# A minibinder against regulatory protein RecX

The target was regulatory protein RecX from an Oscillospiraceae bacterium.

Target sequence: MELDRAKNIVAKLLSYKMYTCSEVHRKLLQKGISEETADIAVAEFCKAGILNDAEYAGAYIHDGVLVHMKGLYRIRQELLQKGIAPGIIEKAMRDTEADTEAQLREYVELRFLGKEFSDWRELEKAKAHLVRRGFGISEINRCFNELDIKVKKGDID

Starting binder: MRRDRRDDEEERRLSRLIEFNLQIVISAFSSSNSSAQEYALKQLKRLLRKRYRLRRRQRRRRRRRRQ

All structures here were predicted, and every verdict on binding was computed from those models rather than measured.

## The two binder helices and the target's Phe45 region

The first candidate changed binder phenylalanine 29 to arginine and arginine 55 to valine. Phe29, on the first helix, had rested against target Lys7, Glu44, Phe45 and Ala48, while Arg55, on the second, had hydrogen-bonded to the backbone of target Tyr16. The modelled interaction became far weaker. Neither new residue held a steady contact. Losing either the aromatic packing or the backbone bond could have been costly, and their shares could not be separated.

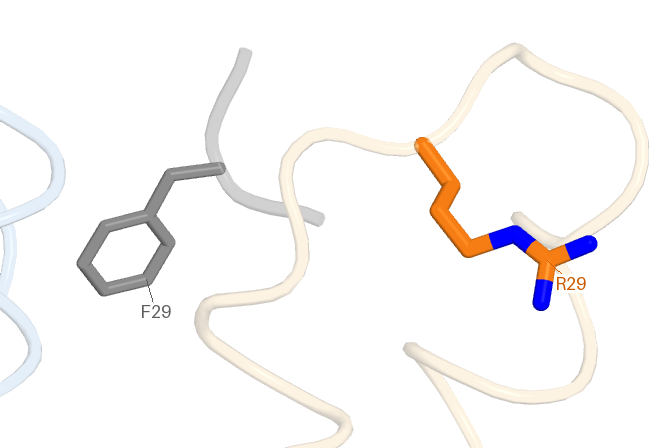
Phenylalanine 29 to arginine, with the old binder laid onto the new pose, the old side chain gray and the new one orange; target residues, otherwise blue, are too distant to be drawn. The close-ups each come from a single predicted structure, whose polar contacts are dashed; the discussion ignores those that don't recur across predictions.

Again from the starting design, the next candidate changed phenylalanine 29 to methionine, tyrosine 39 to arginine and arginine 60 to tyrosine. Phe29 had occupied the patch around target Phe45, Tyr39 had no steady partner, and Arg60 had leaned on target Val67. This strengthened the modelled interaction, and all three substitutions entered the running best. Met29 lay against target Lys7 and Phe45, Arg39 stayed unengaged, and Tyr60 grazed target Leu66 and Val67. Binder Arg63 also gained a bond to the Leu66 backbone. Methionine plausibly preserved useful nonpolar packing, but no single substitution could be credited.

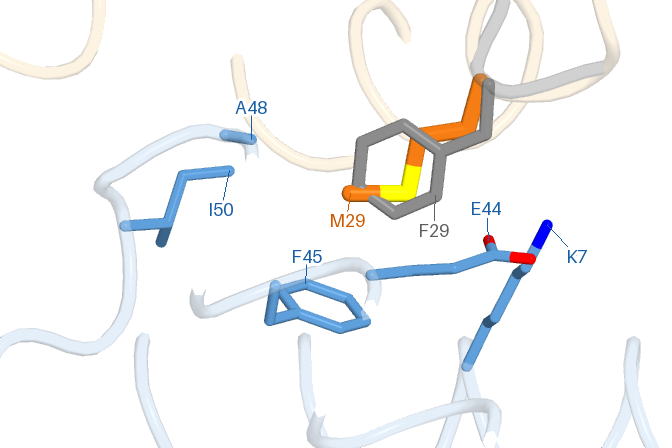
Phenylalanine 29 to methionine, with target Lys7, Glu44, Phe45, Ala48 and Ile50.

Leucine 22 to isoleucine came next, together with lysine 45 to threonine. Binder Leu22 had sat against target Ala11, Leu14 and Ser15, and Lys45 had bonded to the backbone of target Ala48 while lying over Gly49. The predicted interaction was much weaker, and the pair was dropped. Ile22 kept the same partners, whereas Thr45 had none. Threonine was probably too short to replace lysine, although a poorer fit of the branched isoleucine could not be excluded.

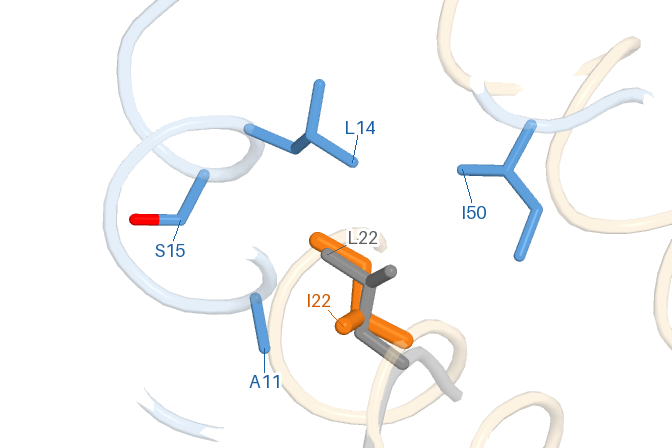
Leucine 22 to isoleucine, with target Ala11, Leu14, Ser15 and Ile50.

On the second helix, leucine 41 to isoleucine altered a residue that touched target Ala48 and Ile50. The modelled interaction grew stronger, and Ile41 was carried forward. It met the same two residues, while binder Ile26 lost contact with target Phe45. The contacts did not explain the gain; a subtly better shape fit was one possibility.

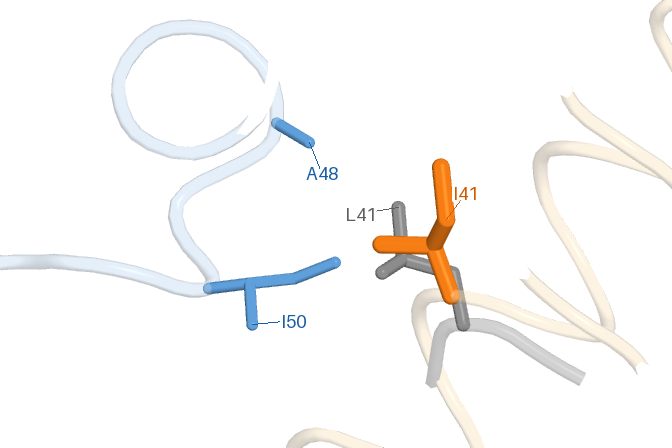
Leucine 41 to isoleucine, beside target Ala48 and Ile50.

## Along the target helices bearing Ala11 and Asp63

Glutamate 19 to leucine replaced a first-helix residue that only brushed target Lys12 and Ser15. Predicted binding was about the same, so the running best stood. Leu19 settled on target Ala11 and Ser15, and binder Ile26 regained Phe45, but binder Leu22 and Tyr52 lost target Ser15 and Met18, respectively. The gains and losses may have cancelled.

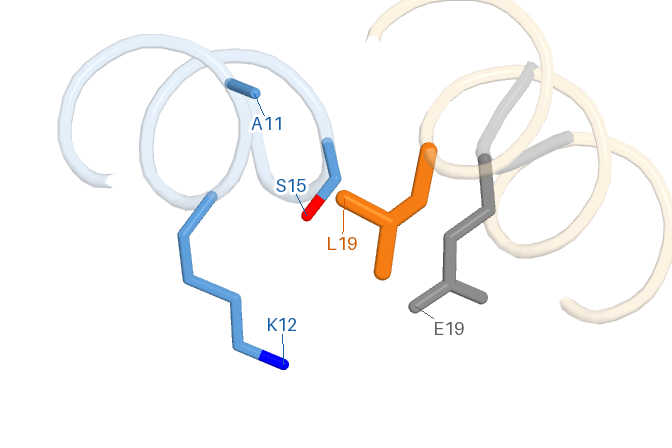
Glutamate 19 to leucine, with target Ala11, Lys12 and Ser15.

The following candidate combined glutamine 23 to tyrosine, arginine 49 to alanine and arginine 56 to methionine. Gln23 had skimmed target Asn8, Arg49 had formed a salt bridge with target Glu55, and Arg56 had rested on target His62. The modelled interaction hardly moved, and none was kept. Tyr23 covered target Asn8 and Ala11, and Met56 spread across target His62, Asp63, Leu66 and Val67, while Ala49 made no lasting contact. Broader packing perhaps just paid for the lost salt bridge.

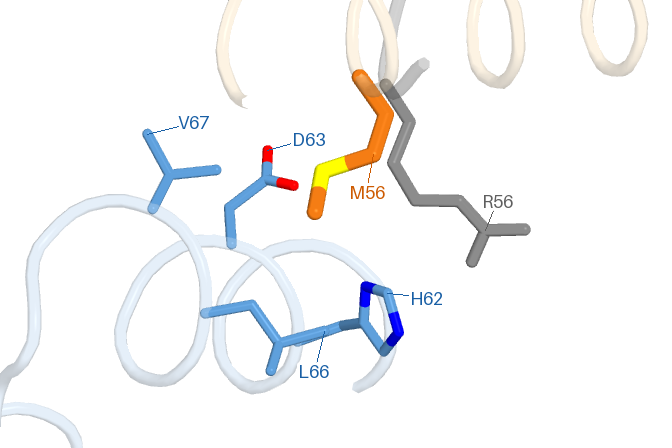
Arginine 56 to methionine, with target His62, Asp63, Leu66 and Val67.

Binder serine 15, which had no steady target contact, was then changed to asparagine. This left the modelled interaction essentially unchanged, and serine stayed. Asn15 only just reached the target's own Ser15, probably too marginal a contact to matter.

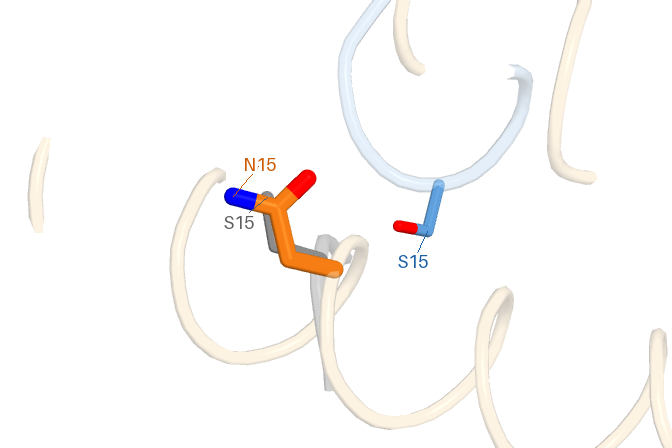
Binder serine 15 to asparagine, near target Ser15.

Alanine 28 to leucine, leucine 48 to phenylalanine and arginine 63 to methionine were tried together. Ala28 had no regular partner, and Leu48 lightly touched target Leu14 and Ile50. Arg63 bonded to the backbone of target Leu66, lay along Val67 and Met69, and paired with Glu106. The candidate came out level with the running best in predicted strength and was set aside. Leu28 remained unengaged, Phe48 pressed on Leu14 and Ile50, and Met63 kept only glancing contacts. Closer packing at 48 might have offset losses at 63, or neither mattered much.

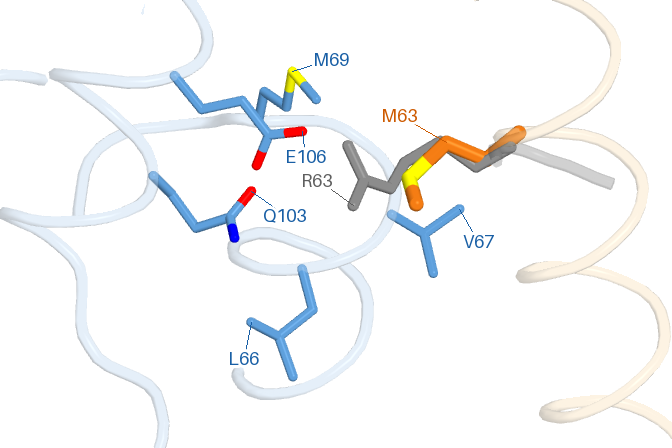
Arginine 63 to methionine, with target Leu66, Val67, Met69, Gln103 and Glu106.

Back on the first helix, leucine 22 to serine was paired with isoleucine 26 to tryptophan. Leu22 had covered target Ala11, Leu14 and Ser15, and Ile26 had contacted target Lys7. The modelled interaction weakened, so both were discarded. Ser22 reached only Ala11, and Trp26 lay on Lys7 and target Phase45, which binder Met29 no longer touched. A small polar residue probably left the Leu14 patch poorly covered, and the large indole may have displaced Met29.

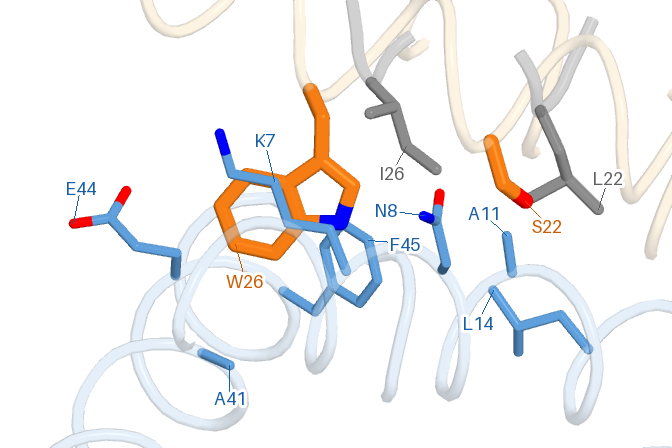
Isoleucine 26 to tryptophan and leucine 22 to serine, with target residues including Lys7, Ala11, Leu14 and Phe45.

Another candidate changed leucine 44 to isoleucine and arginine 63 to tryptophan. Leu44 had packed against target Ile50, and Arg63 had spanned target Leu66, Val67, Met69 and Glu106. There was no appreciable change in the modelled interaction, and the running best was retained. Ile44 still met Ile50, while Trp63 rested on Met69 and Glu106 without arginine's hydrogen bond or salt bridge. Together with the methionine result, this suggested that those polar links were dispensable.

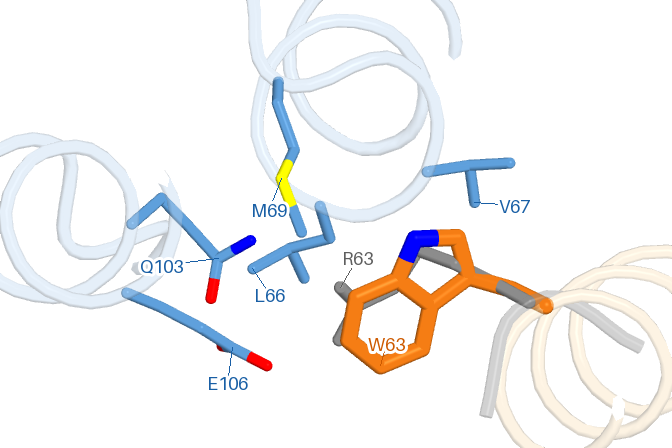
Arginine 63 to tryptophan, with target Leu66, Val67, Met69, Gln103 and Glu106.

Next came isoleucine 26 to methionine, arginine 49 to lysine and arginine 59 to tryptophan. Ile26 had touched target Lys7, Arg49 had paired with target Glu55, and Arg59 had paired with target Asp63 while lying on Val67. A weaker modelled interaction resulted, and the set was not kept. Met26 reached target Lys7, Asn8 and Ala11, but binder Met29 again lost Phe45. Lys49 found no steady partner, and Trp59 merely grazed target Val67 and His68. Losing both salt bridges was a plausible cause, as was disturbing Met29.

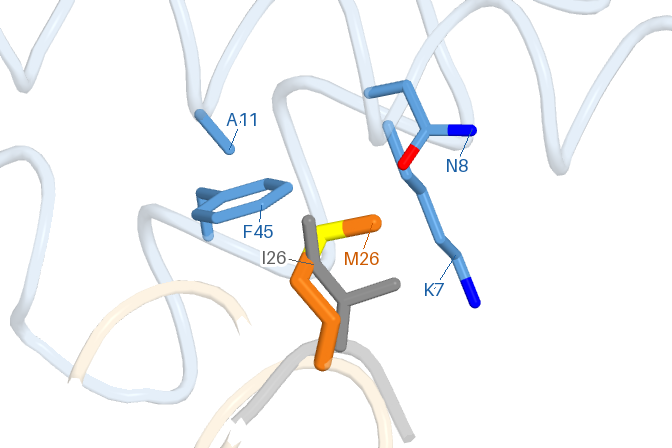
Isoleucine 26 to methionine, with target Lys7, Asn8, Ala11 and Phe45.

## Around the target loops at Met18 and Ile50

Arginine 51 to glutamine and tyrosine 52 to methionine altered neighbours on the second helix. Arg51 had hydrogen-bonded to the backbone of target Leu14 and Ser15, and Tyr52 had sat against target Met18 and Ala59. The modelled interaction got weaker, leaving the running best in place. Both new residues kept those partners, so the direct contacts gave no clear explanation. Arginine's charge may suit the carbonyls at the end of a target helix, or the rigid ring may fill its site better than methionine.

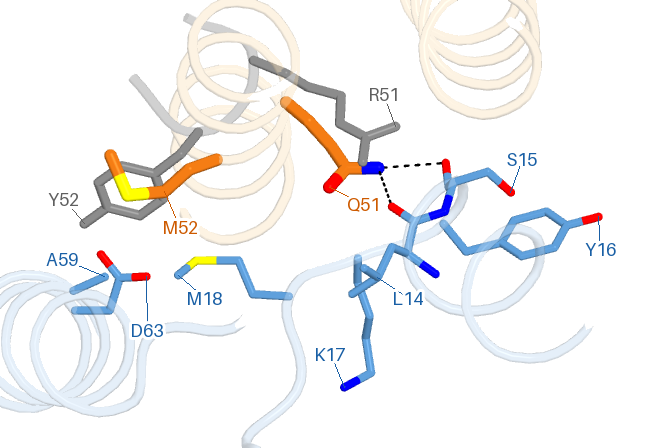
Arginine 51 to glutamine and tyrosine 52 to methionine, with target Leu14 through Met18, Ala59 and Asp63.

Leucine 48 to phenylalanine was then made alone, where leucine had lightly touched target Leu14 and Ile50. Predicted strength held steady, and leucine remained. The ring packed more fully on both residues and binder Arg51 gained target Lys17, but binder Lys45 lost target Gly49 and Tyr52 lost target Met18. The extra bulk seemed only to redistribute contact.

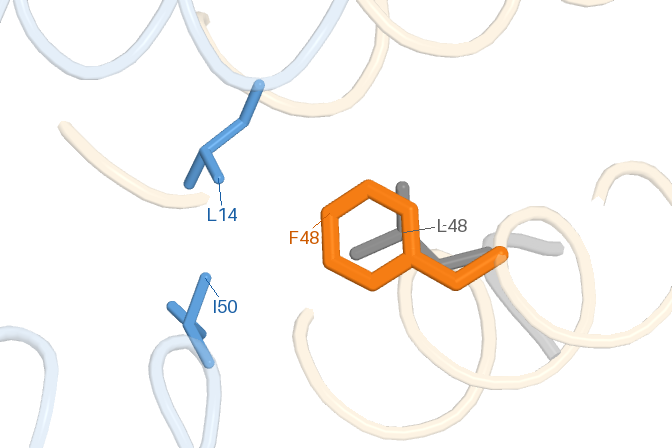
Leucine 48 to phenylalanine, with target Leu14 and Ile50.

Arginine 51 to glutamine and tyrosine 52 to methionine returned, now with arginine 59 to glycine. Besides the contacts around target Ser15 and Met18, this involved Arg59's salt bridge to target Asp63 and its packing on Val67. The modelled interaction was far weaker than in the running best, which stood. Gln51 bonded to the backbone of target Ser15 and Tyr16, Met52 kept Met18 and Ala59, and Gly59 scarcely reached Val67. The larger drop than with the pair alone pointed to position 59, probably through the missing salt bridge or glycine's tendency to loosen a helix.

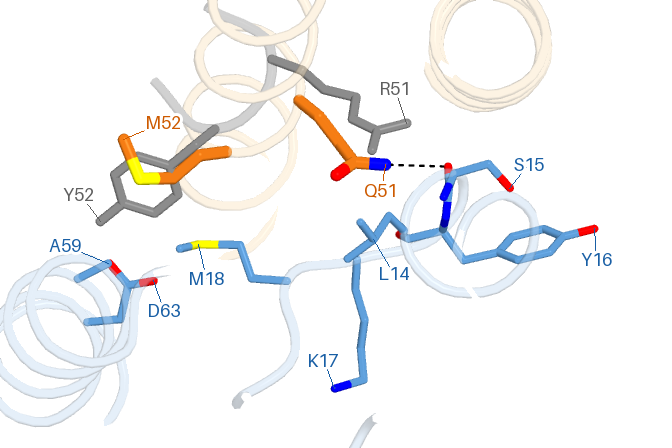
Arginine 51 to glutamine and tyrosine 52 to methionine, near target Leu14, Ser15, Tyr16, Met18, Ala59 and Asp63.

Glutamate 19 to serine was combined with isoleucine 41 to tyrosine. Glu19 had brushed target Lys12 and Ser15, and Ile41 had contacted target Ala48 and Ile50. The modelled interaction strengthened, making this the running best. Ser19 faintly touched Ser15, Tyr41 lay on Ala48 alone, and binder Lys45 now reached Ile50. Repacking around that target loop may have helped, though neither substitution was isolated.

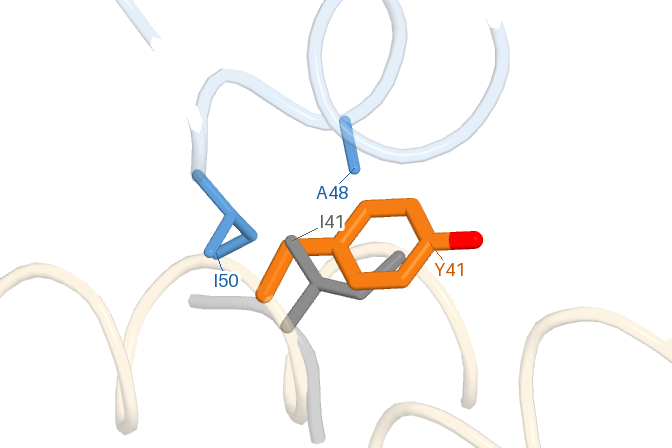
Isoleucine 41 to tyrosine, with target Ala48 and Ile50.

In this new background, leucine 48 to phenylalanine was tried again, with leucine still just reaching target Leu14 and Ile50. The modelled interaction was about as strong as before, and the substitution was not adopted. Phe48 again packed on both, while contacts with target Gly49 and Met18 were lost, along with that between binder Met29 and target Glu44. It looked like much the same trade.

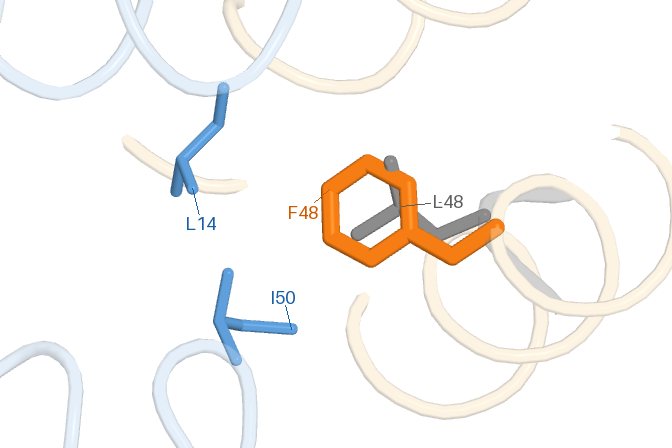
Leucine 48 to phenylalanine in the Tyr41 binder, with target Leu14 and Ile50.

## The whole interface

The overall best design carried Ser19, Met29, Arg39, Tyr41 and Tyr60. Its modelled interaction was far stronger than that of the starting binder, and its interface was predicted with confidence.

Final binder: MRRDRRDDEEERRLSRLISFNLQIVISAMSSSNSSAQERAYKQLKRLLRKRYRLRRRQRYRRRRRRQ

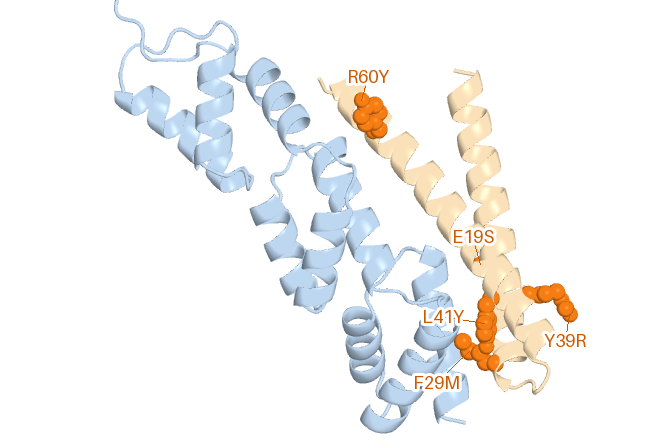
The final complex, with the target pale blue, the binder pale orange and the side chains that differ from the start as orange spheres.

On the binder's first helix, the predictions favored medium-sized nonpolar side chains: Leu22 over target Ala11, Leu14 and Ser15, Ile26 beside target Lys7 and Asn8, and Met29 against target Phe45. Around target Ala48 to Ile50, they favored a packing residue at 41, isoleucine or tyrosine, an aliphatic one at 44, and the long Lys45 reaching the backbone. Farther along, the preferred design kept Arg51 and Arg55 bonded to the target backbone from Leu14 to Tyr16, Tyr52 against target Met18 and Ala59, and Arg59 paired with target Asp63. Binder positions 15, 48 and 63 appeared tolerant, and extra packing was often no predicted benefit.

The changes to avoid, inferred from combined substitutions, were small polar residues at 22 or 45, arginine at 29 together with valine at 55, longer side chains at 26 that might crowd Met29, replacement of the Arg51 and Tyr52 pair, and loss of the arginine at 59.